# Designing a nanobody against a DUF3168 protein

The target is a bacterial DUF3168 domain-containing protein: MQDFYDAIKHLAAGQVYAIVAPAGAQYPTLVYTPIDQSNVASLDGPNQLRRSRVQVDAYALTLVACEQLQEQVLAALLASIKTVADVRMGLTDFDDEAGTYRISVDFTYYR

The starting nanobody, numbered sequentially rather than by an antibody scheme, is: QVQLQESGGGLVQAGGSLRLSCAASGYTSSILLMGWYRQAPGKEREFVAAIGLAGSGVYADSVKGRFTISRDNAKNTVYLQMNSLKPEDTAVYYCAAYAIRGYTVIAYWGQGTQVTVSS

Folding the sequences together gives this model.
């Protein structure tokens, strides 16, 4: 997951966290959650190809800002990660208590 | 469905400039992000640059400072201004568009345009 974090750590003003954001986290915020990892057979000898699936939650005060954060995540992954195999749109949600929007996106990539 | 049409490739001397264009047509309201990849003979296709609707461009390290990506949202067209070209920039350049289809994002690709930089 270090390669995933390294690709996106500059986004959301550096407010990028694994699994859960700390209490009092400021917006915009990105939270990433590893979902699945598996090895894929390779013709180049020992298995050097890892398939990873990571969910990214973008939190922001407006829906447009959440959308823009997810665009930035995709662009950053394309610039840094060898192959982005799949991008799946997830939930859009609003948290009444925090006053924030959330958009979830699942990224599948090969390392 | 999204169709992409590239133009602007050609032969240029080292140190020269070219401007690539890629026009998107079809269901363009679903496009999140457009960009450019390139593939030199015997090499894997590699990322060059990408831009979203409201964002600045993101660039591969090898082209940063020399290439500029821009987007005309009204024309659904992305441009790649390539300055200070080097022989190692020689490749087929492919336009890409990442678009929402249901719950997934699908990449659409252009046919490619050849850029050749002579020393």
């Amino acid at each position: 997951m270090q390669d995933f974090y390294d690709a996106i750590k500059h986004l959301a003003a550096g407010q990028v966290y694994a699994i859960v954001a700390p209490a009092g986290a400021q917006y915009p915020t990105l939270v990433y959650t590893p979902i699945d990892q598996s090895n894929v057979a390779s013709l180049d000898g020992p298995n050097q190809l890892r398939r990873s699936r990571v969910q990214v939650d973008a939190y922001a005060l407006t829906l447009v800002a959440c959308e823009q954060l997810q665009e930035q995540v995709l662009a950053a992954l394309l610039a840094s990660i060898k192959t982005v195999a799949d991008v799946r749109m997830g939930l859009t949600d609003f948290d009444d208590e925090a006053g924030t929007y959330r958009i979830s996106v699942d990224f599948t990539y090969y390392r | 469905q999204v169709q992409l049409q590239e133009s602007g490739g050609g032969l240029v001397q080292a140190g020269g400039s070219l401007r690539l264009s890629c026009a998107a047509s079809g269901y363009t309201s679903s496009i999140l992000l457009m960009g450019w990849y390139r593939q030199a003979p015997g090499k894997e296709r590699e990322f060059v640059a990408a831009i979203g609707l409201a964002g600045s461009g993101v660039y591969a390290d090898s082209v940063k400072g020399r290439f500029t990506i821009s987007r005309d949202n009204a024309k659904n067209t992305v441009y790649l201004q390539m300055n200070s070209l080097k022989p190692e920039d020689t490749a087929v350049y492919y336009c890409a568009a990442y678009a929402i289809r249901g719950y997934t994002v699908i990449a659409y690709w252009g046919q490619g345009t050849q850029v050749t930089v002579s020393s």

Nothing here is measured in the lab; all structures and binding effects are computational predictions.

1. Does Gly52→Ile in the nanobody tend to improve or spoil binding? Prediction: it spoils it badly. Gly52, in the CDR2 loop, only grazes target Glu71, and with isoleucine there the complex cannot be modelled reliably, so no contacts explain the loss. The starting sequence remains the working design.

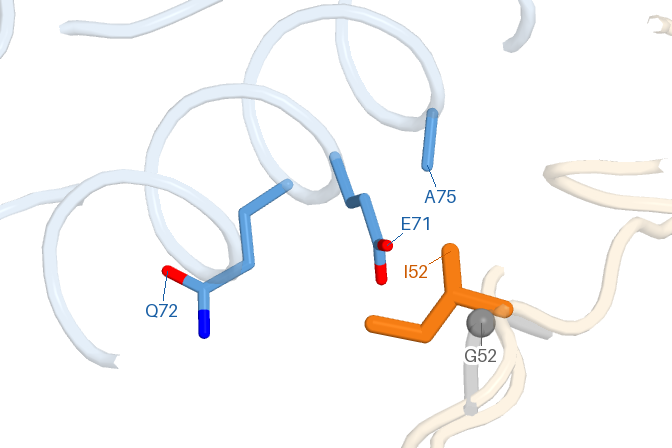
Gly52→Ile near target Glu71, Gln72 and Ala75, with the old side chain gray, the new one orange and target residues blue. Here and below, any dashes link polar atoms that lie close in one sampled model; a bond that most other predictions lack is treated as absent in the text.

2. Is the Leu32→Arg + Gly52→Tyr mutant expected to keep, gain or lose binding? Prediction: it loses a great deal and is dropped. Leu32 in CDR1 and Gly52 both lie at the edge of target Glu71. The mutant has no dependable bound structure, and neither replacement can be blamed alone.

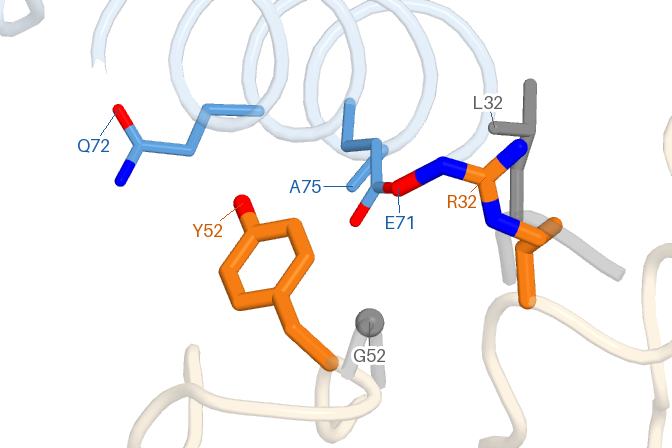
Leu32→Arg + Gly52→Tyr beside target Glu71, Gln72 and Ala75.

3. What happens to affinity when Leu32→Pro is introduced? Prediction: it falls sharply, so leucine stays. Its light contact with target Glu71 gives way to an uncertain binding mode. Proline restricts the backbone and may distort CDR1.

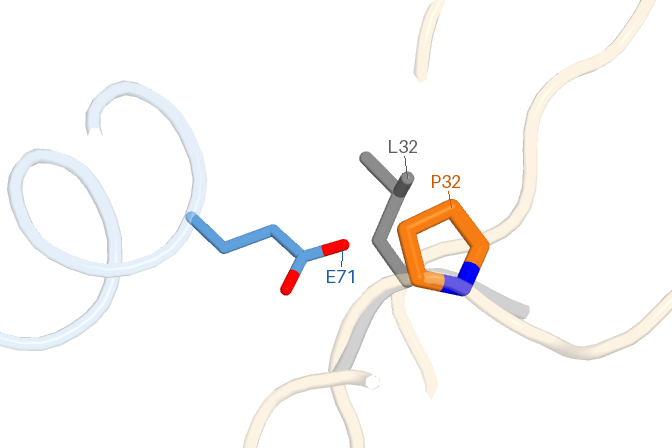
Leu32→Pro beside target Glu71.

4. What's the binding verdict on Leu32→Phe? Prediction: unfavorable, with much weaker binding. Phenylalanine keeps a hydrophobic group where leucine brushes target Glu71, yet the mutant finds no convincing placement and is set aside. Hydrophobicity alone seems insufficient here.

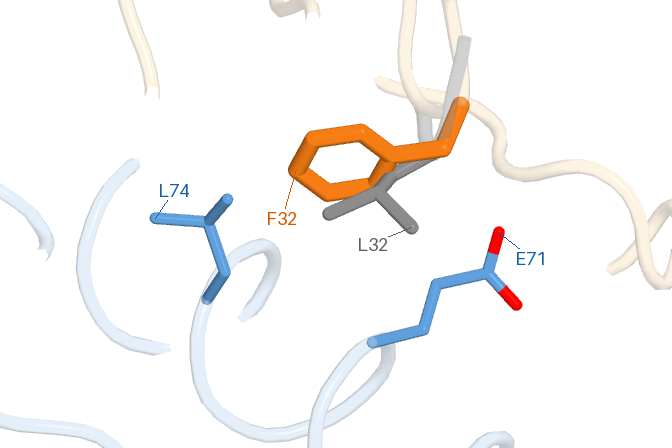
Leu32→Phe near target Glu71 and Leu74.

5. Where does Leu53→Arg land relative to the working design? Prediction: far above it. In CDR2, Leu53 offers target Glu71 only a backbone hydrogen bond. Arginine keeps that bond, packs against the glutamate and forms a salt bridge with it. Pairing a long, positive side chain with this negative residue probably explains the gain, and Arg53 joins the working design.

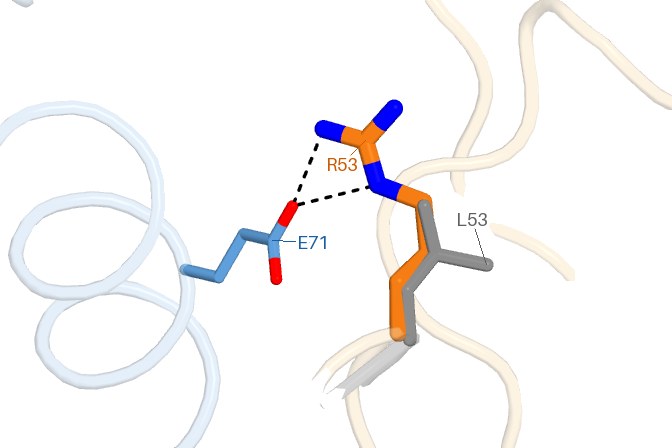
Leu53→Arg beside target Glu71.

6. Does Ile100→Val tend to help or hurt binding? Prediction: it seems to do neither, so isoleucine stays. Ile100 in CDR3 rests against target Met89, which the shorter valine scarcely reaches. That contact apparently contributes little.

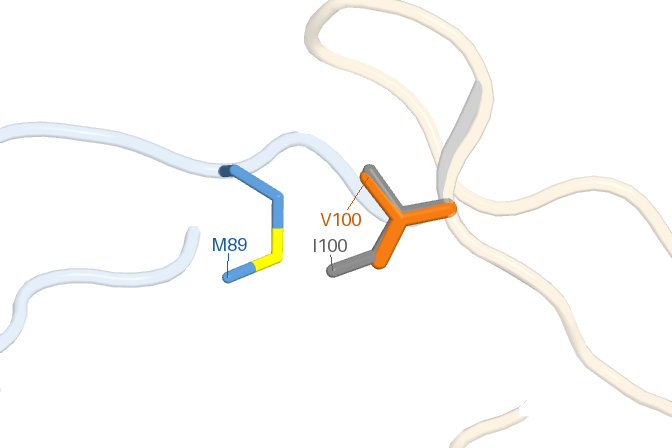
Ile100→Val beside target Met89.

7. Should Tyr59→Met + Thr104→Arg keep, gain or lose binding? Prediction: it gains, and both replacements are carried forward. In CDR2, Tyr59 skims target Ala79, while methionine makes no lasting contact. In CDR3, Thr104 lightly touches target Asp86, Val87 and Arg88, while arginine packs against Arg88 despite their shared positive charge. Binder Leu32 also settles onto target Glu71. The added packing may help, but neither replacement can take the credit alone.

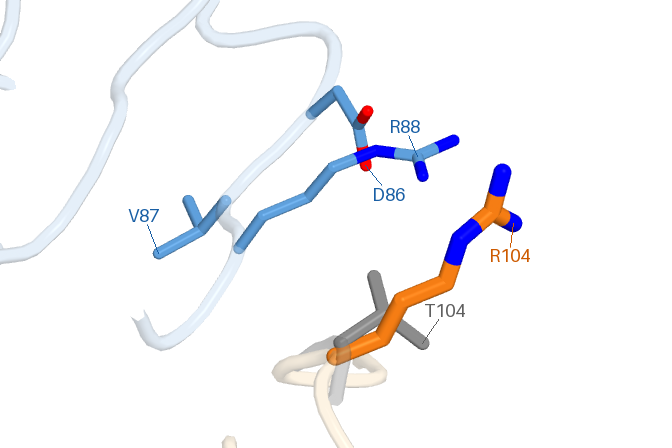
Thr104→Arg near target Asp86, Val87 and Arg88.

8. What happens to affinity when Gly52→Ile is introduced into this working design? Prediction: it rises, and Ile52 is kept. Where glycine hardly meets target Glu71, isoleucine packs against both Glu71 and Gln72 on the target helix. The same replacement fares very poorly in mutant 1, which lacks Arg53, Met59 and Arg104. Perhaps the interface now holds the loop well enough for the added bulk to become useful packing.

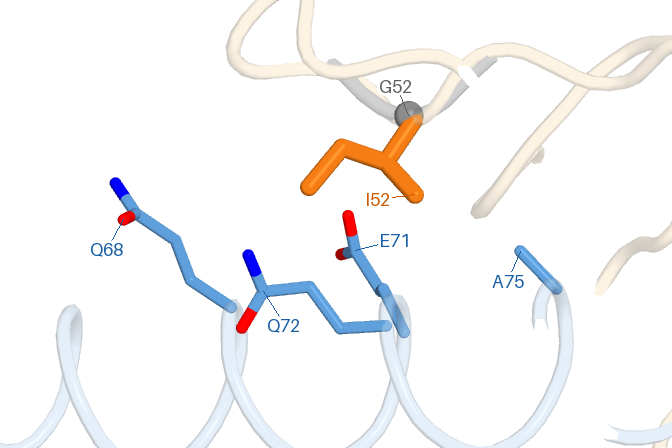
Gly52→Ile near target Gln68, Glu71, Gln72 and Ala75.

9. What's the verdict on Leu32→Tyr? Prediction: unfavorable, with weaker binding, so leucine stays. Leu32 packs against target Glu71, whereas tyrosine also reaches Gln70, Leu74 and Met89. Those contacts do not explain the decline, but they show that touching more of the target need not mean a better fit.

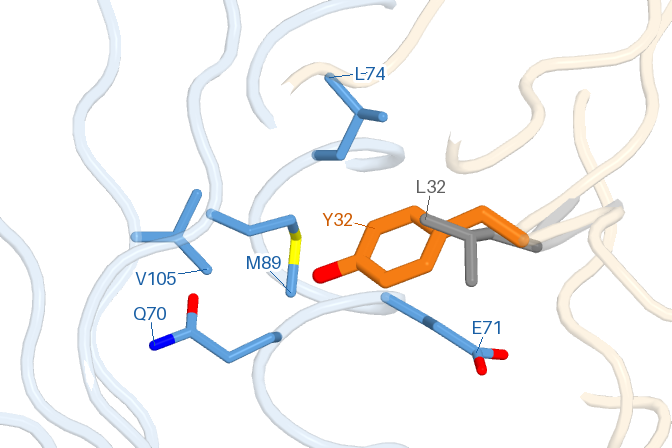
Leu32→Tyr among target Gln70, Glu71, Leu74 and Met89.

10. Where does Arg104→Ser land against the working design? Prediction: on par, and arginine is retained. Arg104 now forms a salt bridge with target Asp86 while lying against the positive Arg88. Serine trades these contacts for a hydrogen bond to Arg88. Losing both an attraction and a repulsion may leave the balance about even.

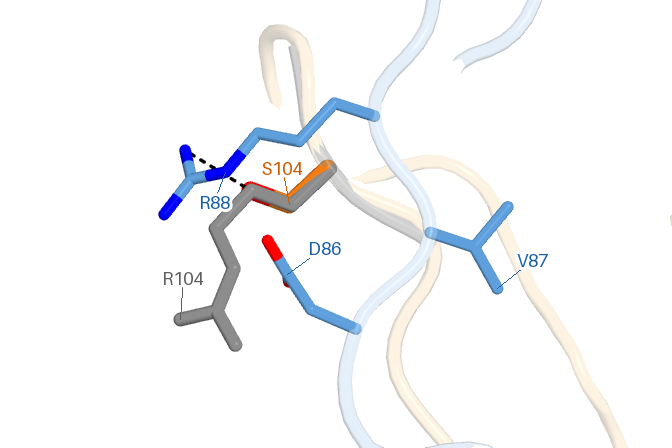
Arg104→Ser near target Asp86, Val87 and Arg88.

11. Does Ser56→Ala improve or spoil binding? Prediction: apparently neither, so serine stays. Both residues make only glancing contact with target Gln72, which suggests that the hydroxyl at this CDR2 position matters little.

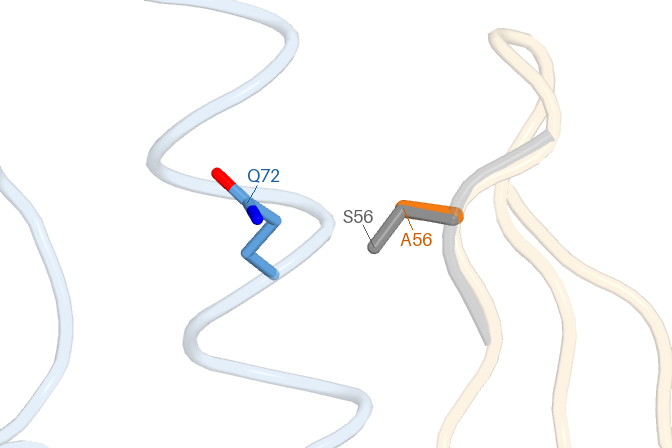
Ser56→Ala beside target Gln72.

12. Is Leu33→Phe likely to keep, gain or lose binding? Prediction: it loses heavily and is discarded. Leu33 in CDR1 sits against Leu74 and Ala75 on the target helix. The mutant yields no trustworthy complex, possibly because a rigid ring cannot fit the space that leucine fills.

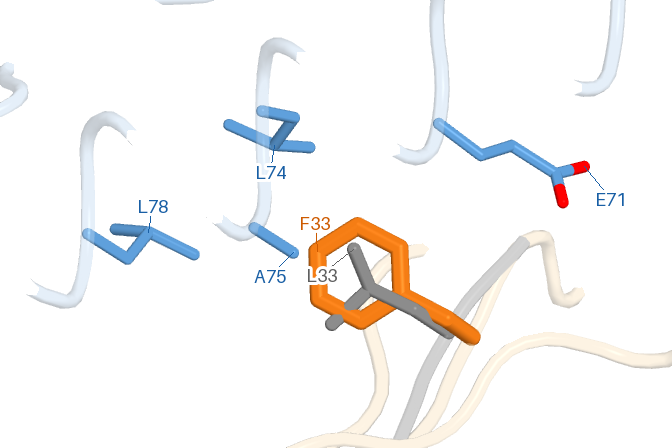
Leu33→Phe near target Glu71, Leu74, Ala75 and Leu78.

13. What does Leu33→Glu do to affinity? Prediction: it falls steeply, and leucine again stays. No reliable bound structure emerges. Glutamate would bring a negative charge to the nonpolar target Leu74 and Ala75, close to the negative Glu71. Together with mutant 12, this suggests that position 33 needs both a suitable shape and a hydrophobic surface.

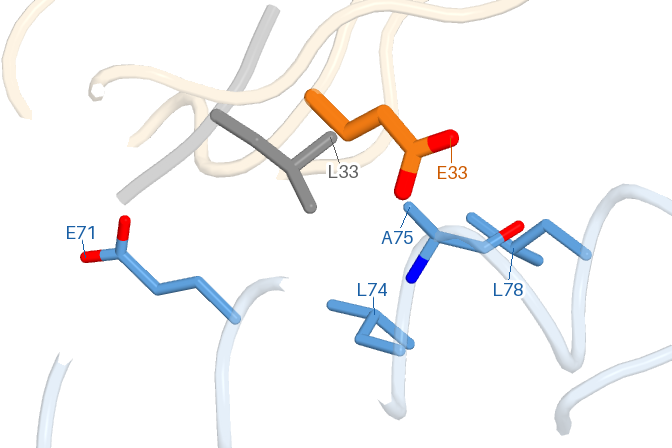
Leu33→Glu near target Glu71, Leu74, Ala75 and Leu78.

14. What's the binding verdict on the nanobody's Val105→Tyr? Prediction: unfavorable, with weaker binding, so valine remains. This CDR3 valine shares a backbone hydrogen bond with Val87 on a target strand and packs against Val87 and Met89. Tyrosine preserves all of that and adds target Leu74. The contacts leave the loss unexplained, though the ring may crowd the site.

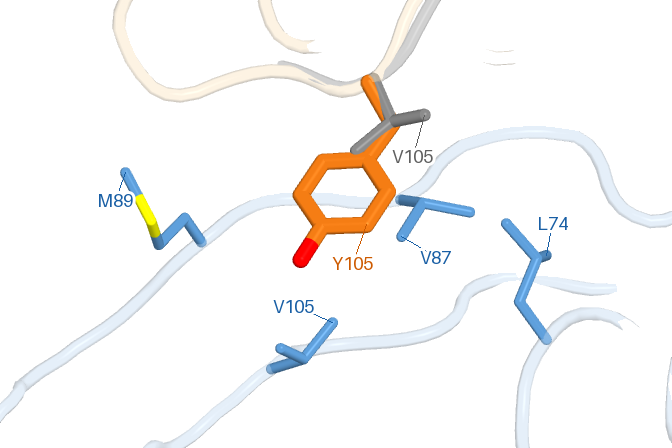
Binder Val105→Tyr near target Leu74, Val87, Met89 and the target's own Val105.

15. Where does Ile52→Thr + Ile100→Leu stand relative to the working design? Prediction: level with it, and neither replacement is adopted. Threonine, branched like isoleucine, maintains the packing against target Glu71 and Gln72. Leu100 presses against target Met89, which Ile100 now only brushes, while binder Arg53 loses its backbone hydrogen bond to Glu71. Small gains and losses may cancel.

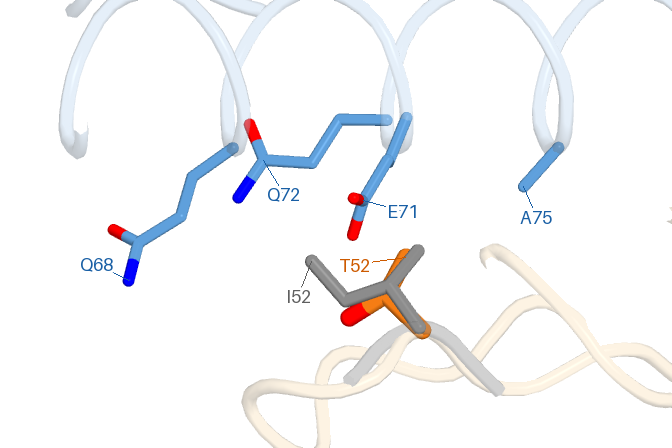
Ile52→Thr near target Gln68, Glu71, Gln72 and Ala75.

16. Is Ala50→Leu + Ile100→Glu expected to keep, gain or lose binding? Prediction: it likely keeps it, and the working design is unchanged. In CDR2, Leu50 packs against target Ala75 and Leu78, where alanine merely grazes Ala75. Glu100 moves onto target Met89, and binder Leu33 onto Glu71. However, binder Phe47 loses target Leu78, binder Tyr98 loses Leu74, and the salt bridge from framework Glu44 to target Lys82 disappears. The interface seems rearranged without net benefit.

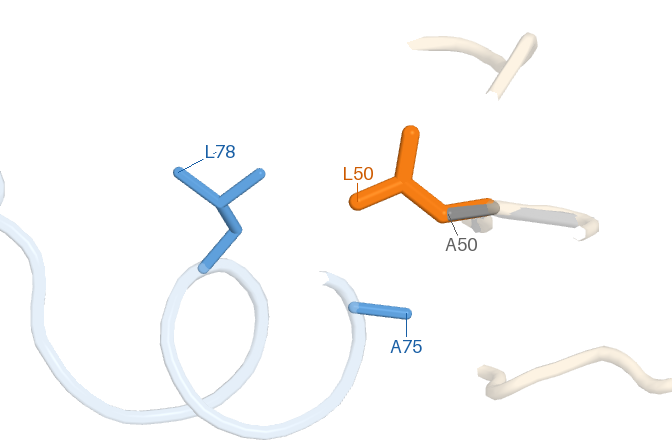
Ala50→Leu beside target Ala75 and Leu78.

17. What happens to affinity with Leu32→Asn? Prediction: it drops a long way, so Leu32 stays. Asparagine still lies against target Glu71, and binder Ile100 gains packing with Met89, but binder Glu44 loses its salt bridge to Lys82. Mutant 16 loses that bridge with no overall penalty, so the contacts hardly account for this drop. Leucine may help support the shape of the binding loops.

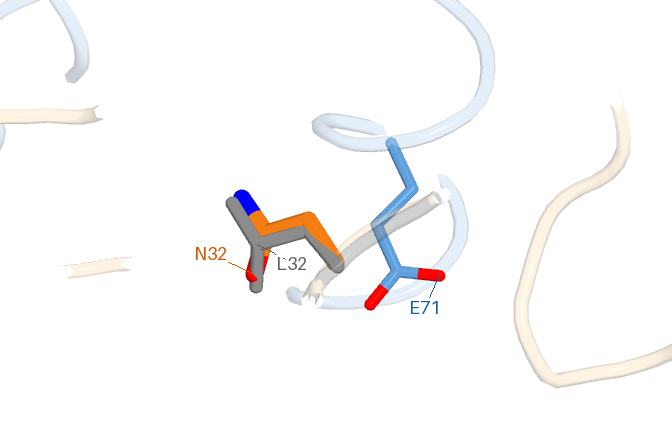
Leu32→Asn beside target Glu71.

18. What's the verdict on Tyr103→Leu? Prediction: indifferent, with no real change in binding, so tyrosine stays. This CDR3 position hydrogen bonds to target Met89, backbone to backbone. Leucine makes the same bond, which probably explains why the ring is dispensable.

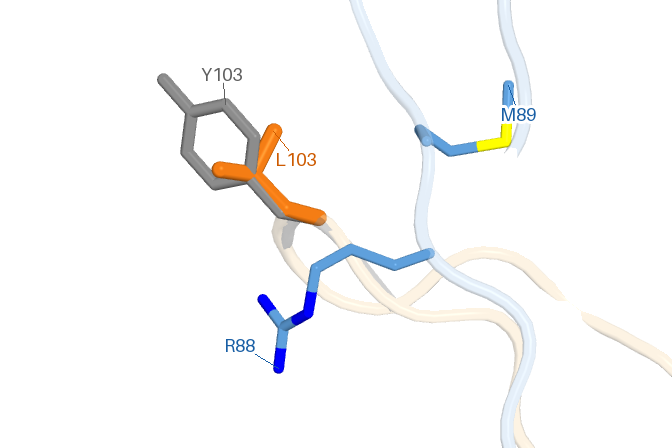
Tyr103→Leu near target Arg88 and Met89.

The best design overall is mutant 8, which carries Gly52→Ile + Leu53→Arg + Tyr59→Met + Thr104→Arg. Its interface is modelled with confidence, and it is predicted to bind far better than the start.

Its sequence is: QVQLQESGGGLVQAGGSLRLSCAASGYTSSILLMGWYRQAPGKEREFVAAIIRAGSGVMADSVKGRFTISRDNAKNTVYLQMNSLKPEDTAVYYCAAYAIRGYRVIAYWGQGTQVTVSS

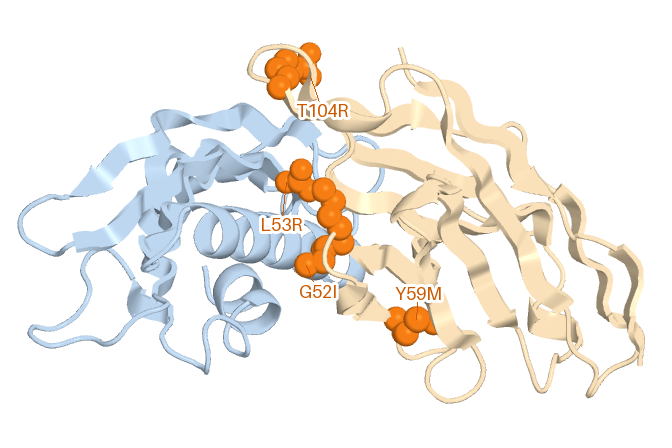
The final complex, with the target pale blue, the binder pale orange and the side chains that differ from the start as orange spheres.

What does this target want from a binder? Along its helix, the predictions favor a positive partner for target Glu71, supplied by Arg53 in the largest single gain. Next to it, Ile52 packs against target Glu71 and Gln72, though it helps only in the already improved design, and threonine appears tolerable in a double mutant. The target's nonpolar Leu74, Ala75, Leu78 and Ala79 are covered by hydrophobic side chains from binder Leu33, Phe47, Val58 and Tyr98.

Along the target strand, the predictions favor backbone pairing of binder positions 103 and 105 with Met89 and Val87, with compact valine preferred to tyrosine at 105. Position 104 accepts arginine or serine opposite target Asp86 and Arg88, and positions 56, 100 and 103 tolerate the replacements tried.

Above all, the predictions favor keeping leucine at binder positions 32 and 33. They argue against aromatic rings at either site, proline or asparagine at 32, and glutamate at 33.